Biochemist: The target is the CI repressor from Acetobacteraceae: MEPSELRKRVGGCKKLAEGIGLRSHSAVLKWKRIPDKHIVAIESAFGIPREELRPDLYERKSEAA

The starting minibinder is: SNEERRRVRRLKRRLRRLKKQLKRKIRRMEAAAGGNPSPADAAFIADMIEDVSVADYLIPGSTDVSDLAMLVSIAQEHINN

Here is the predicted structure of the unmutated complex.
Amino acid sequence: MEPSELRKRVGGCKKLAEGIGLRSHSAVLKWKRIPDKHIVAIESAFGIPREELRPDLYERKSEAA
Amino acid sequence: SNEERRRVRRLKRRLRRLKKQLKRKIRRMEAAAGGNPSPADAAFIADMIEDVSVADYLIPGSTDVSDLAMLVSIAQEHINN
């Protein structure tokens, strides 16, 4: 998932930053990829599975079968 | 569309002006503190420095009106406070 798509789904960079405890709201605008250190917080705050956020880091079990 | 391109240019021009204002405010706050700002002022300065960094990233590389407008809003709030 691209960072811009994530911002659209959660309702903007302010909501994203606040949901995961980032003090700087503008910092998320520089993300080239969703940072691995924030994946658990994003999944927890917004209900988006980590496999969807970073498929390069988390393999889908259905495809492995 | 030509209209969207004109809006992007206007937002980037506004963002360049806000970047200058942010840098000026950073210098003024650092000077007022003698290079030793309180923890709260240091955090506020760090937020403005981040806004400048984001502006340097977006101005040459973005044509997304939503991203540009978001940064303009954030930076303007920091200038006003």

Structural biologist: Every structure and every change in binding here is a prediction, not a measurement.

Biochemist: In binder helix 2, Val54 rests against the target's Ser26, Leu29 and Lys30, and Tyr57 against its Lys30 and Lys32. Does V54D/Y57D tend to improve or spoil binding?

Structural biologist: It is predicted to spoil it. No reliable bound arrangement emerges. Despite the nearby lysines, two aspartates are probably poor substitutes for nonpolar packing, since burying a charge means stripping away its water.

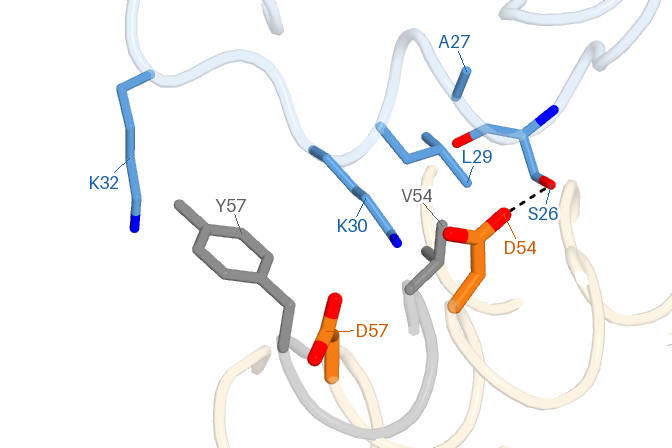
V54D/Y57D beside target Ser26, Leu29, Lys30 and Lys32, with old side chains gray, new ones orange and target residues blue. Dashes in these pictures mark polar contacts in a single prediction; the text goes by what most predictions agree on, which may be fewer bonds.

Biochemist: Binder Ser53 hydrogen-bonds to target Lys30, while Asp67, in helix 3, forms a salt bridge with target Arg7 and touches Leu29. Does S53D/D67P cost us anything?

Structural biologist: Yes, predicted binding drops, and the mutant cannot be placed with confidence. Proline removes the charge that pairs with Arg7 and may distort the helix, though either swap could be responsible.

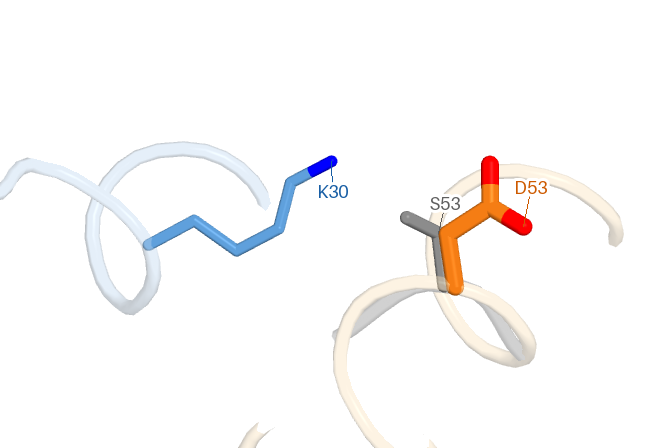
S53D near target Lys30, overlaid on the earlier design's pose.

Biochemist: Binder Asp47 pairs with target Arg23, and binder Met70 lies against target Cys13 and Leu29. Is D47Y/M70Y a gain-of-affinity change?

Structural biologist: No, it reduces the expected affinity. Where the tyrosines sit is uncertain, but one gives up a negative charge and the other may be too bulky to replace a flexible methionine.

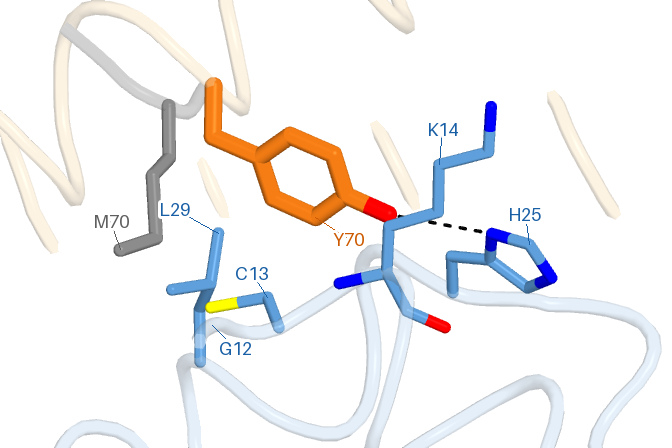
M70Y with target Cys13, His25 and Leu29.

Biochemist: Binder Glu50 touches target Ser24 and Ala27 and forms a salt bridge with Lys30; its neighbour Asp51 hydrogen-bonds to target Ser26. Is the interaction likely to be reinforced by E50K/D51S?

Structural biologist: No, the prediction has it undermined, with no dependable binding geometry. Lysine would plausibly repel Lys30, and serine may be too short to reach Ser26.

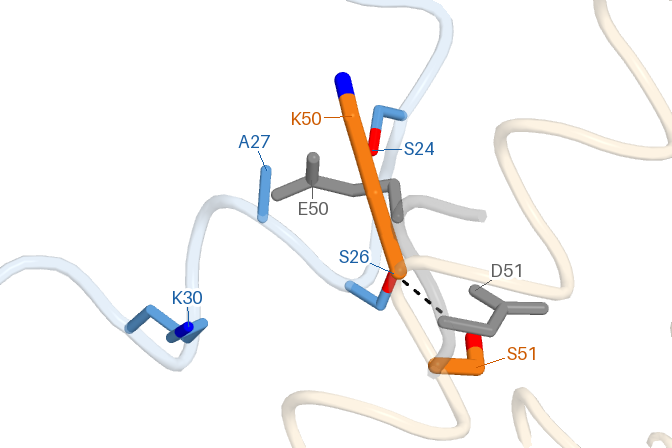
E50K/D51S with target Ser24, Ser26, Ala27 and Lys30.

Biochemist: Binder Val54 and Met70 both touch target Leu29, from different helices. Could you tell me whether V54P/M70W improves or spoils binding?

Structural biologist: It spoils the computed binding. The new contacts are unresolved, but proline may kink helix 2, and tryptophan may crowd the surface around target Cys13.

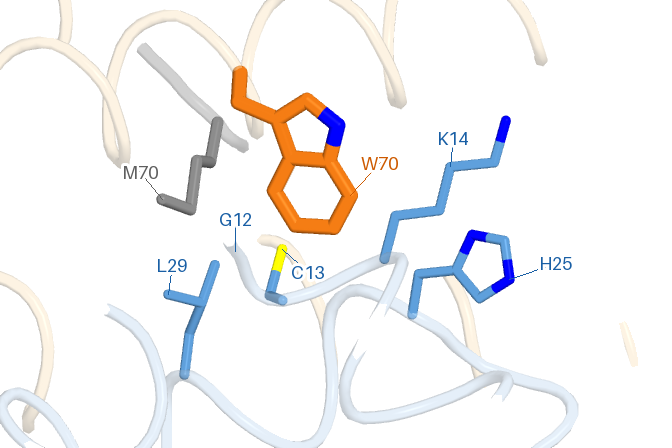
M70W superimposed on the earlier pose, near target Cys13, His25 and Leu29.

Biochemist: Binder Phe44 has no lasting target contact, while Asp47 has its salt bridge to target Arg23. Is there any cost to F44E/D47E?

Structural biologist: Yes, modelled binding weakens, and the placement is uncertain. Glutamate keeps the charge at 47, so its extra length may matter, or Phe44 may support the binder's own fold. The starting design is still the running best.

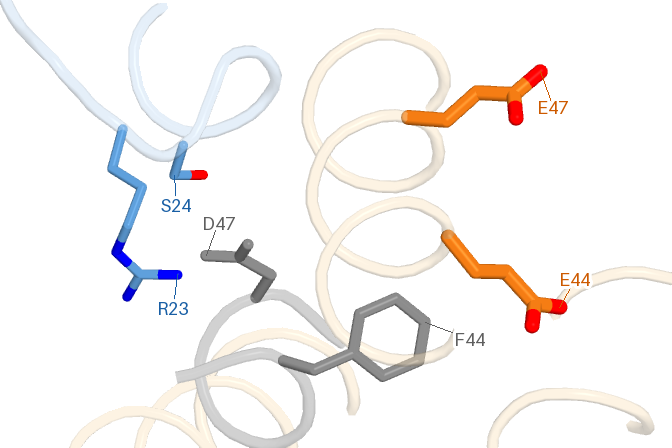
F44E/D47E laid over the earlier pose, beside target Arg23 and Ser24.

Biochemist: Neither Glu30 in binder helix 1 nor Pro60 in helix 2 steadily touches the target. Does E30L/P60A gain affinity?

Structural biologist: Yes, predicted affinity improves, and this becomes the running best. Neither new residue makes steady contact either, although binder Ala43, which starts with a backbone hydrogen bond to target Arg23, now nestles against it. Leucine and alanine both favor helices, so a steadier fold is a possible reason.

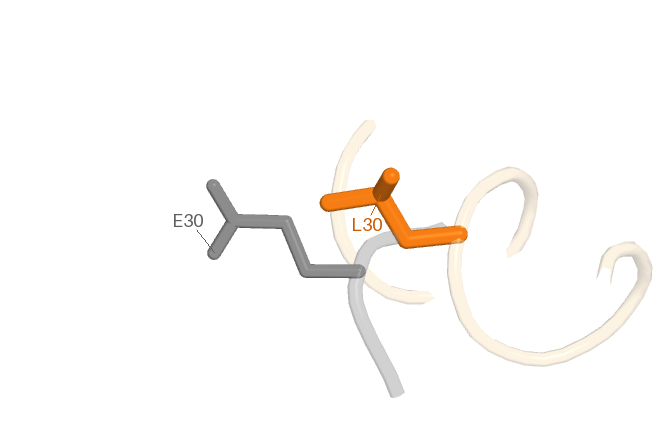
E30L, with no target residue near enough to show.

Biochemist: In that new background, binder Leu58 only grazes target Leu29, and binder Glu77 has no consistent partner on the target. Does L58W/E77D cost us binding?

Structural biologist: Yes, the predicted loss is large, and no trustworthy complex emerges. Such light contacts hardly explain it; perhaps tryptophan does not fit, or aspartate destabilizes helix 3.

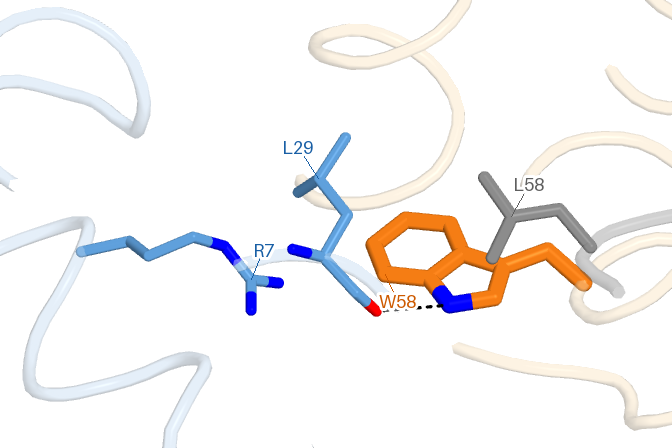
L58W with target Arg7 and Leu29.

Biochemist: Binder Ala43 sits against target Arg23, and binder Val54 against target Ser26, Leu29 and Lys30. Is A43D/V54Y likely to reinforce the interaction?

Structural biologist: No, it is expected to undermine it severely. The mutant's position is unclear. Aspartate beside arginine sounds attractive, but both sites may have room only for compact side chains.

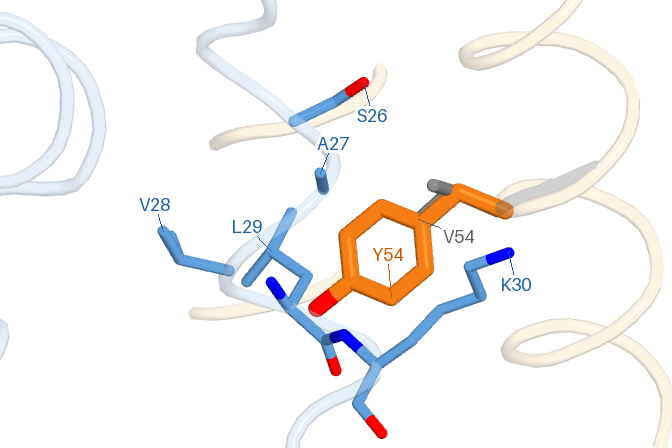
V54Y overlaid on the earlier pose, among target Ser26, Ala27, Leu29 and Lys30.

Biochemist: V54S/Y57I replaces that same valine along with binder Tyr57, which now leans on target Lys30 alone. Does it tend to improve or spoil binding?

Structural biologist: It spoils predicted binding badly, leaving no credible pose. Serine is small but polar, so compactness alone may not suffice at 54. Isoleucine also lacks the flat ring that can lie along a lysine side chain.

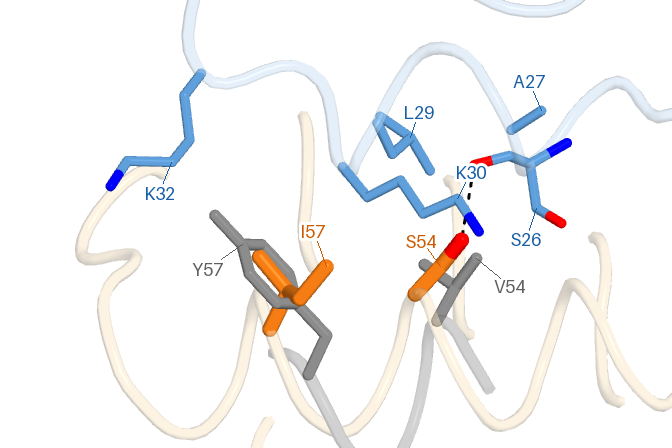
V54S/Y57I with target Ser26, Leu29, Lys30 and Lys32.

Biochemist: Binder Ala55 makes no steady target contact, and Met70 touches target Cys13. Does A55I/M70Q cost us anything?

Structural biologist: No, it gains a great deal of predicted binding, and both swaps join the running best. Gln70 still lies against Cys13 and adds a hydrogen bond to its backbone. Glutamine has roughly methionine's reach but ends in an amide, which seems to suit this spot. Ile55 has no regular target contact, yet may share the credit by firming up the binder.

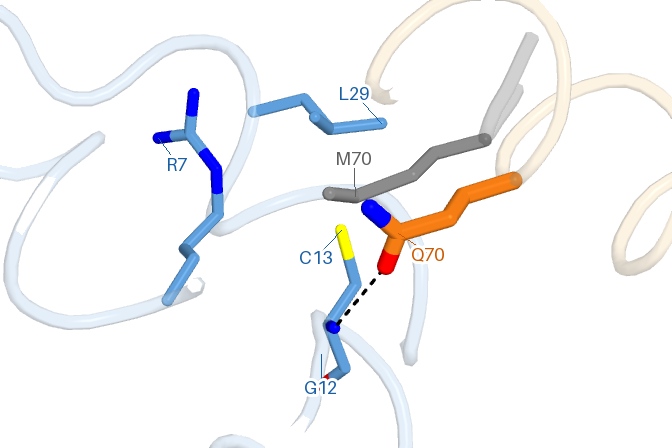
M70Q with target Arg7, Gly12, Cys13 and Leu29.

Biochemist: Binder Glu50 and Asp67 form salt bridges with target Lys30 and Arg7, and touch its Ala27 and Leu29, respectively. Is E50M/D67V a gain-of-affinity change?

Structural biologist: No, computed affinity falls sharply. Met50 settles against target Ser24 and Ala27, while Val67 merely brushes Arg7 and Leu29. Both salt bridges are gone, and nonpolar contact apparently cannot make up for them.

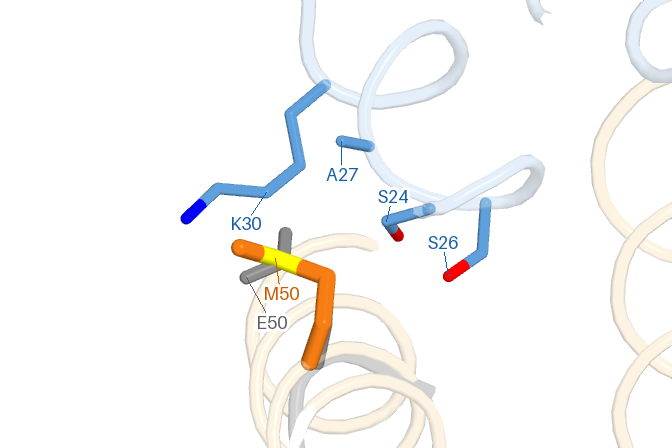
E50M with target Ser24, Ala27 and Lys30.

Biochemist: Ile49 in binder helix 2 and His78 in helix 3 have no persistent contact with the target. Is the interaction likely to be reinforced by I49K/H78N?

Structural biologist: Yes, it is predicted to be reinforced, and this mutant becomes the running best. Lys49 and Asn78 make no persistent contact either, so the interface offers no direct explanation.

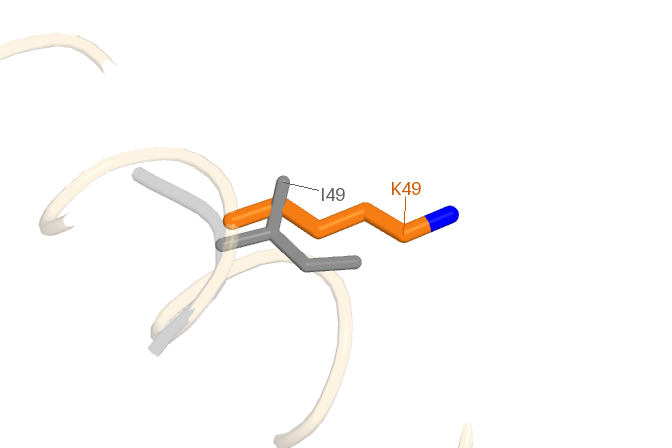
I49K, with no target residue within drawing range.

Biochemist: Binder Asp67 meets target Arg7 and Leu29, and binder Ile74 rests on target His25 and Ser26. Would D67M/I74V improve or spoil binding?

Structural biologist: The prediction is that it spoils it. Met67 keeps the contact with Leu29, and Val74 still reaches His25 and Ser26. The missing salt bridge to Arg7 is the likeliest cause, though the smaller valine may contribute.

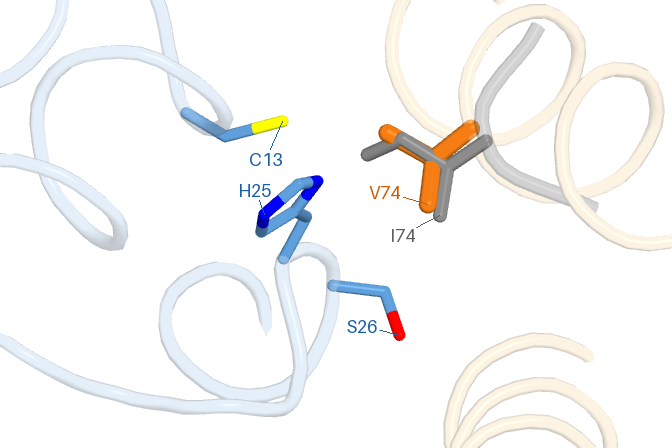
I74V with target Cys13, His25 and Ser26.

Biochemist: D67K/L71F changes that same aspartate and binder Leu71, which also touches target Leu29. Does it cost us binding?

Structural biologist: Yes, the expected cost is heavy, and the binder has no well-defined placement. Lysine would put a positive charge next to target Arg7, and phenylalanine may crowd Leu29.

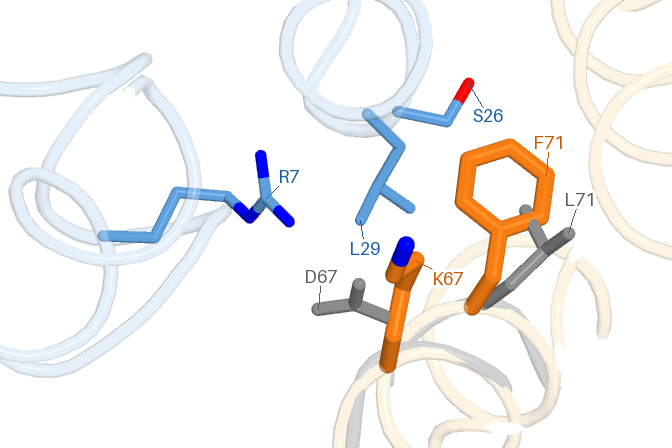
D67K/L71F superimposed on the earlier pose, with target Arg7, Ser26 and Leu29.

Biochemist: With binder Ala43 against target Arg23, and binder Asp67 against target Arg7 and Leu29, does A43Q/D67L raise affinity?

Structural biologist: No, it greatly reduces predicted affinity, and the new contacts cannot be read reliably. Leucine, like every other replacement at 67, cannot pair with Arg7's charge. Glutamine may also be too large at 43.

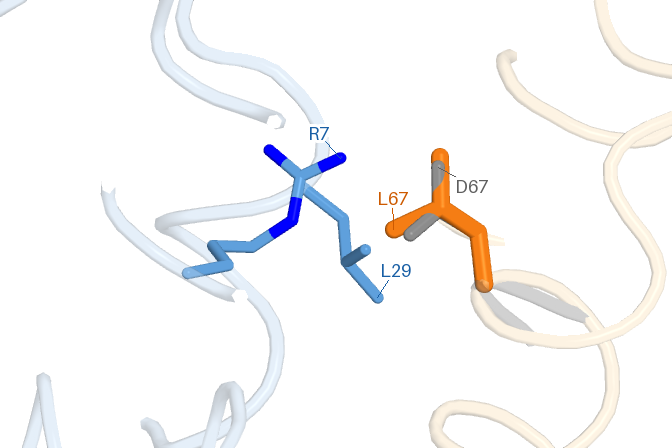
D67L laid over the earlier pose, beside target Arg7 and Leu29.

Biochemist: Which design comes out best overall?

Structural biologist: The one carrying E30L/I49K/A55I/P60A/M70Q/H78N. It is predicted to bind far better than the start, with a confidently modelled interface. Its sequence is: SNEERRRVRRLKRRLRRLKKQLKRKIRRMLAAAGGNPSPADAAFIADMKEDVSVIDYLIAGSTDVSDLAQLVSIAQENINN

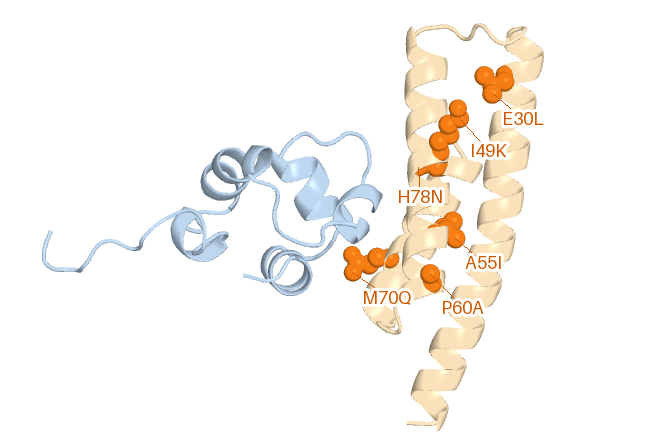
The whole final complex, with the target pale blue, the binder pale orange and side chains that differ from the start as orange spheres.

Biochemist: So what does this target want from a binder?

Structural biologist: The predictions favor a nonpolar center bordered by acidic and polar groups, carried on binder helices 2 and 3. Binder Val54, Leu58 and Leu71 gather around target Leu29, while binder Ile74 covers target His25 and Ser26. The ring of binder Tyr57 lies on target Lys30, and the binder's small Ala43 sits against target Arg23.

Around them, binder Glu50, Asp67 and, in the final complex, Glu77 pair with target Lys30, Arg7 and Lys14, respectively. Binder Asp51 and Ser53 hydrogen-bond to target Ser26 and Lys30, and a glutamine at binder position 70 reaches the backbone of target Cys13.

Biochemist: And what should a binder avoid?

Structural biologist: Every mutant that replaces binder Glu50, Val54 or Asp67 is predicted to bind worse, so keep the two acids and a compact nonpolar residue at 54. The predictions also disfavor prolines in the contact helices and large aromatics at 54, 58, 70 or 71. Positions away from the interface deserve attention too, since each predicted gain includes a swap there. All the swaps come in pairs, however, so any single residue's share remains an inference.